# Designing a minibinder against an OsmC family protein

The target was an OsmC family protein from Rhodobacterales.

Target sequence: MQLEVSFRKVAGTGAALGWAGSRTVVADRRAGSAGGLGLGLSGGELMALALGAGYFNQLHFSAEALGIEISDAEVDVRVDFDGDPLRVAGATVDVRLAVEGSEADKARLLEHAERESTISGSVVNGFPVSISQG

Starting minibinder sequence: SEKMKKVKQKLREHEARRMKQRKEDIKEVDQHEPDNAANGGNDLDAGLKLIMKIMGHHRKAQAEQIKIAKEEHKVKKEEQ

Co-folded model of the target and the binder:
């Protein structure tokens, strides 16, 4: 399975439009940073959002697999950057979950999600990235 | 069911329209060029308007997606 996204700079601005399937985002920098306008998401923010959205979605996949109903979920992500050039030094994903059922059901779901999470698992293991120029 | 088949058809048609809109929007951005230097300030305004226009297409598509999701939910409840 392969996922493709595209970004295009919008001429006259420092921002880009990005597409993931049929969904659209704006990519930018904070106002005044390298011509940024504060209109959209930075690369760092997108990485944090990928970790958070990935884990949130995994909670629902795990709930379906275990037959447990989620009544509420909160996911907060902190990404730490360090170094020159700047790199991600680590990330923390904090989860608060409520389920219909027992505390044992909740514990089973959380254990399953932590084990099966695609995005956080991929980041922990690392993966190759190649950059080509046209 | 017949009702669920119609909902799935709507979803397929909606996704096709969204992908066509994406293709058109990418092409519009690729063809969007800054004016001559004589139109300096207008370049930023034109670019911002294009961003707003295309984000408007996204918002409209989301509204349509929500309508279909509600219809699907209703049919699933009726067939339980």

All structures and effects on binding described here were inferred by computation, and none was observed in an experiment.

## The target's Arg8 strand and the adjoining loop

D43H left predicted binding essentially unchanged. In a binder loop, Asp43 had only grazed target Ala11 and Gly12, and histidine did the same. So marginal a contact probably made little demand on the side chain, and the starting design was retained.

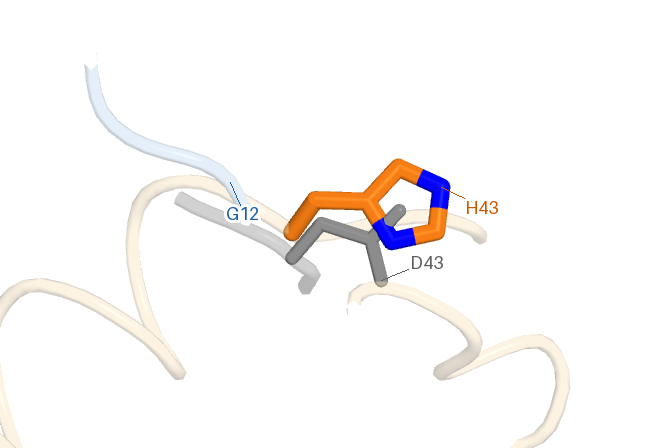
D43H beside target Gly12, with the old side chain in gray, the new one in orange and target residues in blue. In every panel, a dashed line is a polar contact in that particular model; a bond that most other predictions lack is treated as absent in the text.

With V29A, the modelled interaction became much weaker. Val29, on the binder's first helix, had rested against target Arg8 and Val10, whereas the alanine variant could not be placed reliably on the target. Removing valine's branched nonpolar bulk may have left a gap against this strand.

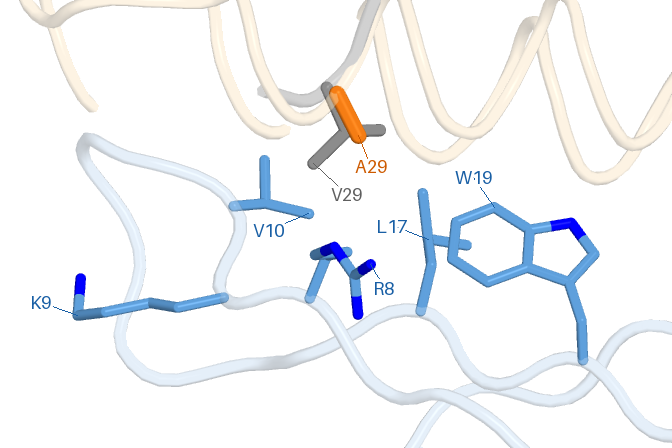
V29A with target Arg8, Lys9, Val10, Leu17 and Trp19.

D30L + L44F + I54L was predicted to impair binding. Binder Asp30 had formed a salt bridge with target Arg8, while Leu44 and Ile54, on the second helix, had met target Thr13 and Leu17, respectively. The variant's placement was uncertain. Leucine cannot replace aspartate's charge, but the two changes in nonpolar shape could also have contributed.

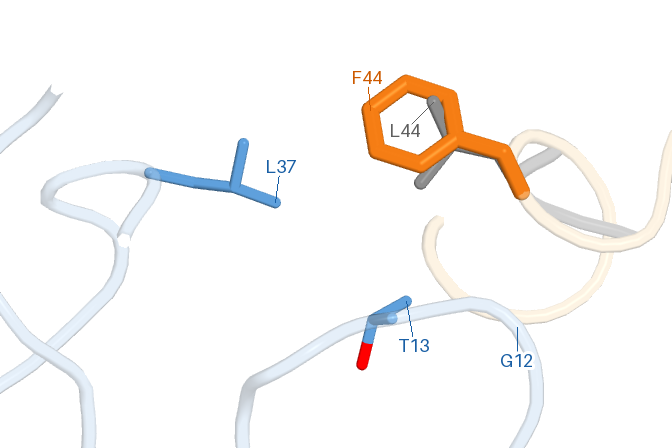
L44F with target Gly12, Thr13 and Leu37.

I26E was predicted to improve binding. Binder Ile26 had lain against target Arg8 and Trp19. Glutamate kept the tryptophan contact and formed a salt bridge with the arginine, probably because its methylene groups could lie along the ring while its carboxylate reached the positive charge. This variant became the best design so far.

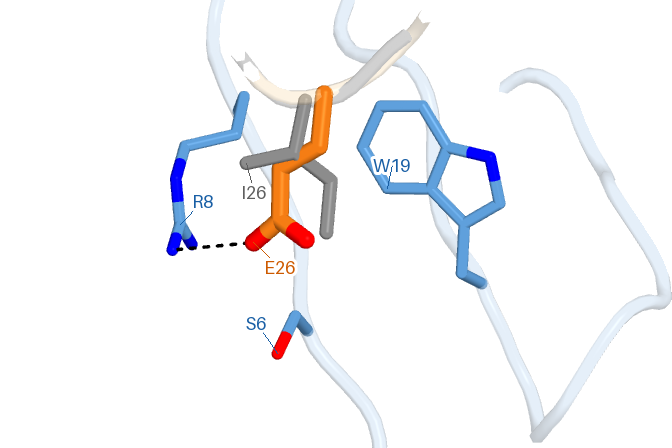
I26E with target Ser6, Arg8 and Trp19.

## The flanks at target Ser22 and Thr13, and the strands between

Predicted binding was reduced by R18K + D43Q + L44A, and Glu26 remained the only adopted change. Binder Arg18 had hydrogen-bonded to target Ser22, including its backbone, whereas lysine merely leaned against it. Gln43 made no persistent contact, and Ala44 only brushed target Gly12 and Thr13, giving up leucine's firmer hold on Thr13. The variant could not distinguish among these losses.

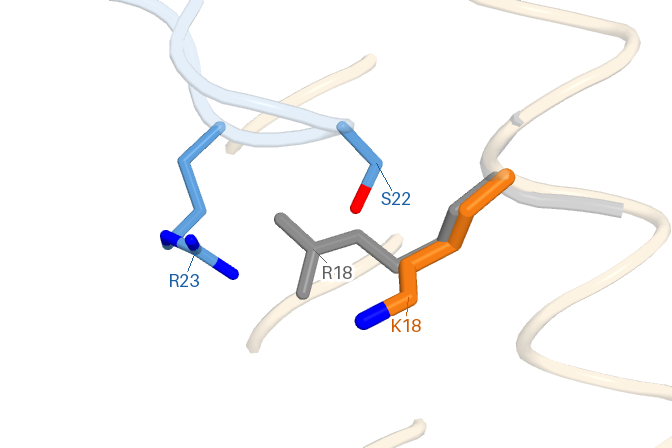
R18K with target Ser22 and Arg23.

V29F + H58W was expected to hurt considerably. In the best design so far, binder Val29 lightly touched target Arg8, Lys9, Val10, Leu17 and Trp19, and His58 sat against target Arg23 and Thr24. No dependable arrangement emerged with the two larger rings, either of which might have crowded the interface. Together with V29A, this hinted at a narrow size preference at position 29.

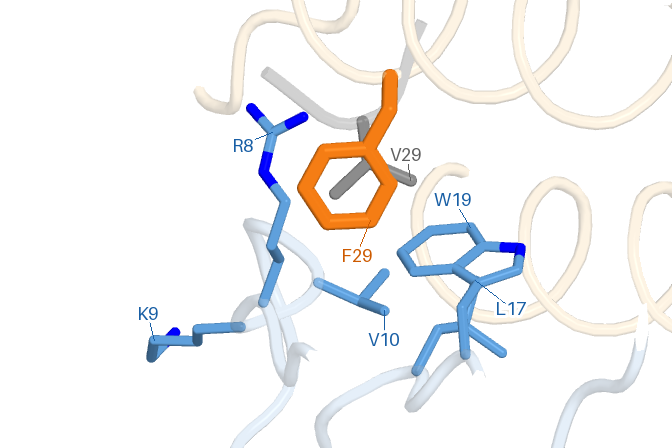
V29F with target Arg8, Lys9, Val10, Leu17 and Trp19.

R18A + L44I made no appreciable difference to predicted binding and was not adopted. Binder Ala18 lost the hydrogen bonds to target Ser22, while Ile44 preserved the contact with target Thr13. Elsewhere, binder Arg22 settled against target Ser22, and His58 gained a hydrogen bond to the backbone of target Thr24. Arg18 therefore seemed replaceable, which cast more suspicion on the other edits that had accompanied R18K.

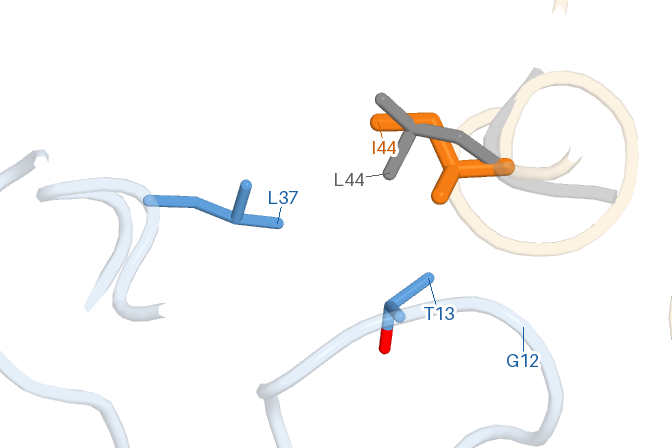
L44I with target Gly12, Thr13 and Leu37.

Predicted binding was far weaker with H32E + L48M. Binder His32 had rested on target Ala11 and hydrogen-bonded to its backbone, but glutamate made no lasting contact. Met48 lay more firmly against target Leu39 than Leu48, which had only skimmed Thr13, Leu37 and Leu39. Losing the histidine's anchor was a plausible cause, although neither edit was tested alone.

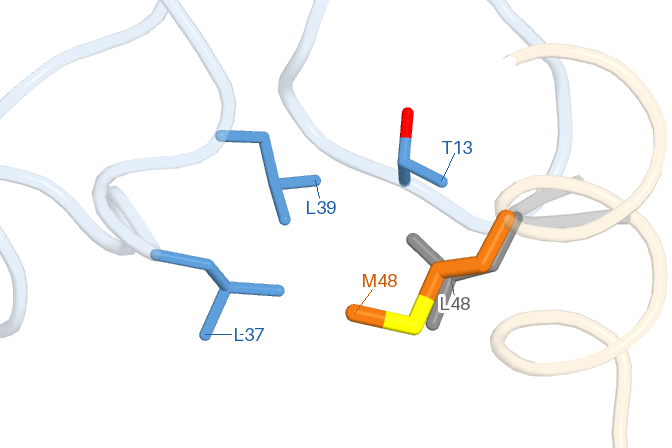
L48M with target Thr13, Leu37 and Leu39.

## The target segment from Trp19 to Thr24

H58E left the modelled interaction about as strong as before and was set aside. Like histidine, binder Glu58 lay against target Arg23 and Thr24, and it added hydrogen bonds to Thr24, including its backbone. Meanwhile, binder Arg18 lost a hydrogen bond to target Ser22, so gains and losses may have balanced.

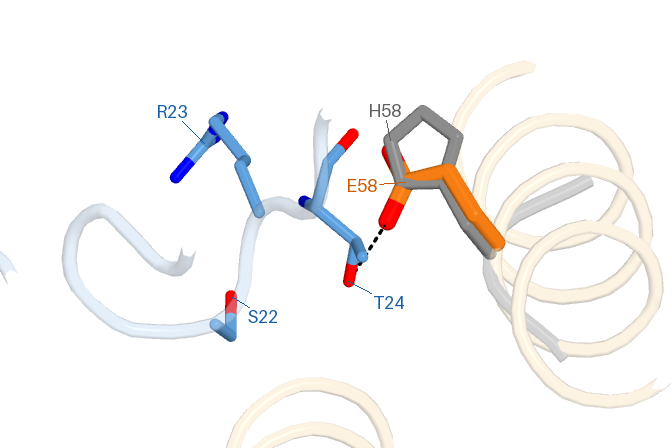
H58E with target Ser22, Arg23 and Thr24.

D25F + H58T weakened the modelled interaction. Binder Phe25 came no closer to engaging target Trp19 than the aspartate had. Thr58 touched and hydrogen-bonded to target Thr24 but no longer met Arg23, and binder Arg18 lost its bond to the backbone of target Ser22. Threonine may have been too short to span the site, though a poorly buried phenylalanine could also have been costly.

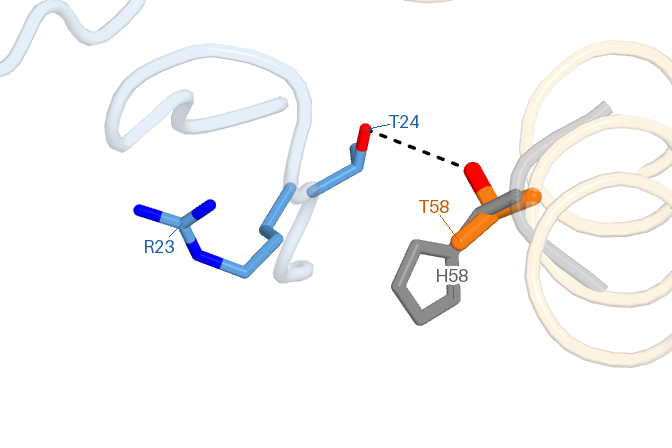
H58T with target Arg23 and Thr24.

E15R + R22D was predicted to impair binding severely. Binder Glu15 had hydrogen-bonded to target Ser22, while Arg22 had lain against target Trp19 and bonded to the backbone of Gly21. After both charges were reversed, the binder's position could not be established. Aspartate lacks arginine's reach and its hydrogen-bond donors, which offered one explanation, but the change at position 15 offered another.

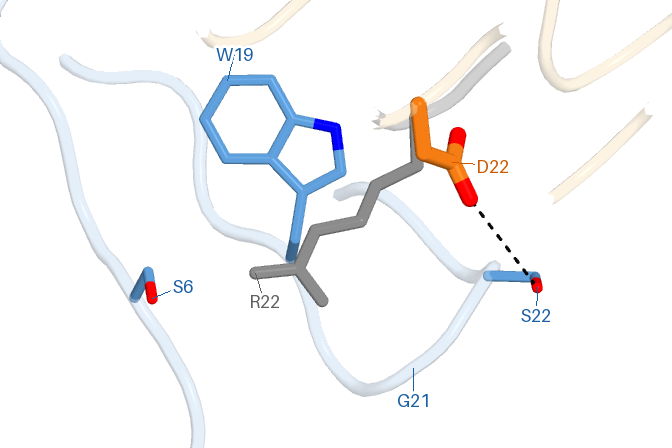
R22D with target Ser6, Trp19, Gly21 and Ser22.

With H58E + I68L, predicted binding was stronger. Binder Glu58 kept the contacts with target Arg23 and Thr24 and bonded to the Thr24 backbone, while Arg18 lost its hydrogen bonds to target Ser22. Neither isoleucine nor leucine at binder position 68 engaged the target consistently. Since H58E alone had been neutral, the gain seemed to require Leu68, perhaps through an effect on the binder's own helix. Both edits joined Glu26 in the best design so far.

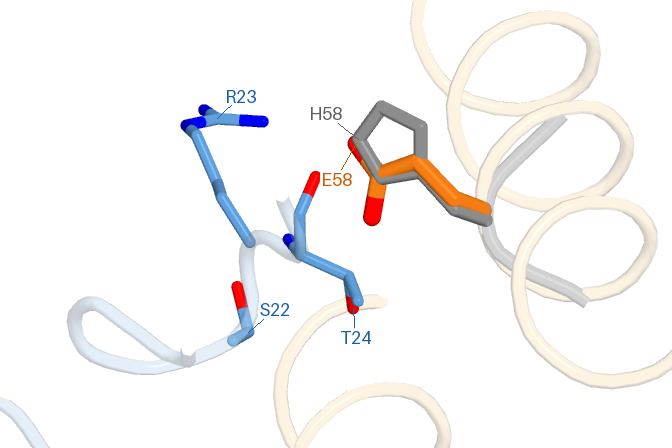
H58E with target Ser22, Arg23 and Thr24.

R22F + I54L greatly reduced predicted binding. Binder Phe22 met target Trp19 and Ser22 but could not reproduce arginine's hydrogen bond to the Gly21 backbone, and binder Met19 also lost contact with Gly21. Leu54 still touched target Leu17. New contacts, from binder Glu26 to target Ser6 and from binder Val29 to target Val10, evidently did not compensate. Loosening around Gly21 was a reasonable suspect, although I54L had also appeared in an earlier unfavorable variant.

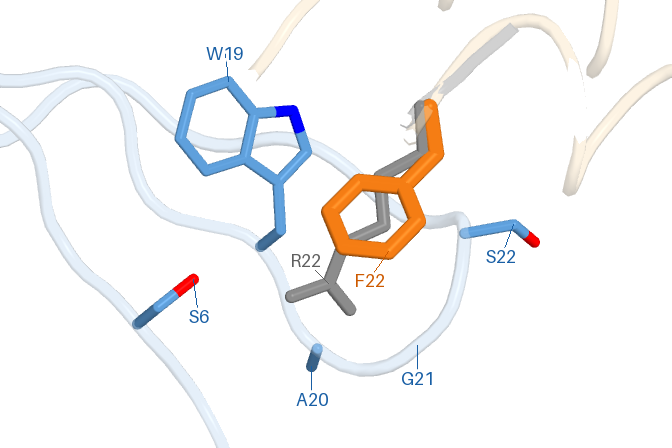
R22F with target Ser6, Trp19, Ala20, Gly21 and Ser22.

## The periphery and the face of the first helix

E28A + M52A was expected to help. Neither binder position touched the target consistently, before or after. Binder Val29 gained a firmer contact with target Val10, while Leu48 lost one with target Thr13. These shifts did not clearly explain the result, though alanine's preference for helices may have played a part. Both edits were carried forward.

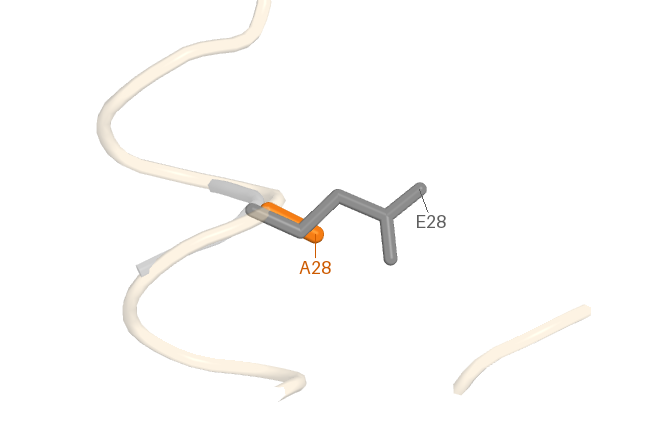
E28A, with no target residue near enough to be drawn.

The modelled interaction grew much weaker with M19K + E26K + G47A. Binder Met19 had covered target Gly21 and Ser22, Glu26 had rested on target Trp19, and Gly47 had sat just within reach of target Val10, Ala11 and Thr13. The variant had no trustworthy placement. Lys26 would bring a positive charge near target Arg8, where glutamate had been favored, but a charge at position 19 or an added methyl group at position 47 might also have interfered.

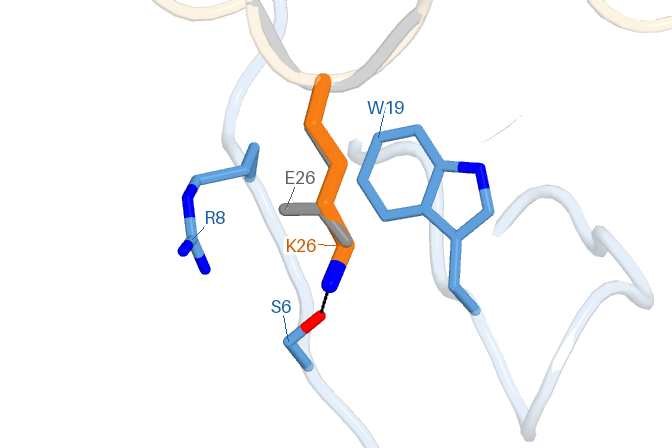
E26K with target Ser6, Arg8 and Trp19.

Predicted binding was improved by K20A + P34K + E64K. Binder positions 20 and 64 made no sustained target contact in either form, and Lys34 gave up proline's contact with target Ala11. Binder Asn36 now met Ala11 instead. Binder Met55 gained target Val25 and lost Leu17, while Val29 eased away from target Val10. Replacing proline may have let the end of the first helix resettle, but no single edit could be credited. All three entered the best design so far.

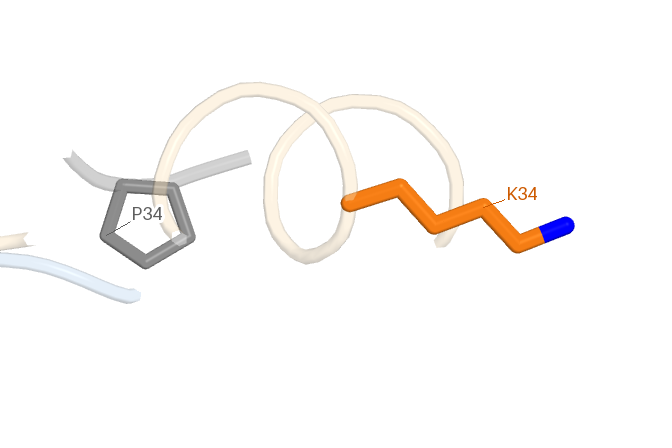
P34K, with the old binder overlaid on the new pose and no target residue near enough to be drawn.

M19E + R22H + L44Y was expected to hurt. Binder Glu19 scarcely reached target Ser22, where methionine had covered both Gly21 and Ser22. His22 kept the Trp19 contact and the bond to the Gly21 backbone and also touched Ser22, while Tyr44 traded target Thr13 for Leu37. Binder Arg18, Leu48 and Met55 lost contact with target Ser22, Leu39 and Val25, respectively. Because histidine preserved arginine's interactions, the other two edits seemed likelier causes, and none was kept.

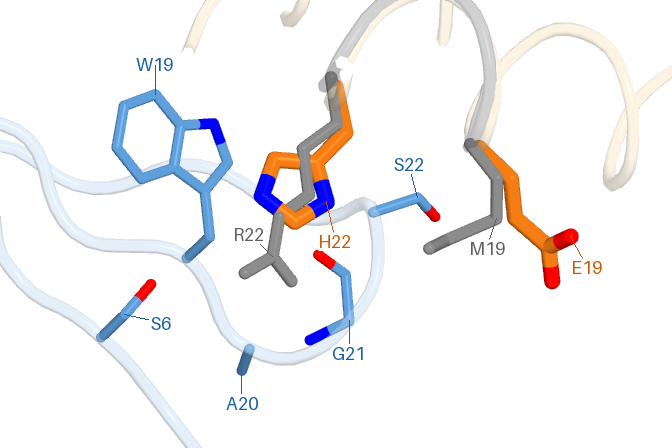
R22H and M19E with target Ser6, Trp19, Ala20, Gly21 and Ser22.

## The interface as a whole

The best design overall carried K20A + I26E + E28A + P34K + M52A + H58E + E64K + I68L. Its predicted binding was far stronger than that of the starting design, and its interface was modelled with confidence.

Final sequence: SEKMKKVKQKLREHEARRMAQRKEDEKAVDQHEKDNAANGGNDLDAGLKLIAKIMGHERKAQAKQIKLAKEEHKVKKEEQ

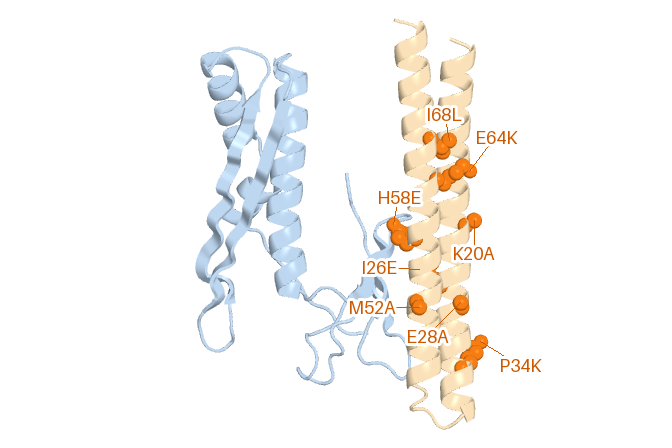
The final complex, with the target in pale blue, the binder in pale orange and side chains that differ from the start as orange spheres.

On the binder's first helix, the predictions favored acidic residues facing target Arg8, with Glu26 beside Asp30, and valine over alanine at position 29. Those preferences at 26 and 29 rested on single edits. Combined edits suggested keeping a long hydrogen-bond donor such as Arg22 against target Trp19 and Gly21, an uncharged Met19 over target Gly21 and Ser22, Glu15 at target Ser22, and His32 at the backbone of target Ala11.

On the second helix, the favored designs presented aliphatic side chains: leucine or isoleucine at position 44 against target Thr13, Leu48 against Leu39, Ile51 against Val10, Ile54 against Leu17, and Met55 along Thr24 to Val26. Binder position 58 accepted histidine or glutamate, both polar and able to reach target Arg23 and Thr24.

The predictions argued against shrinking binder Val29 and, less directly, against reversing charges at positions 15, 22 and 26 or introducing bulky aromatic residues along the interface. Additional hydrogen bonds did not by themselves guarantee stronger predicted binding, and several gains came with edits outside the contact surface.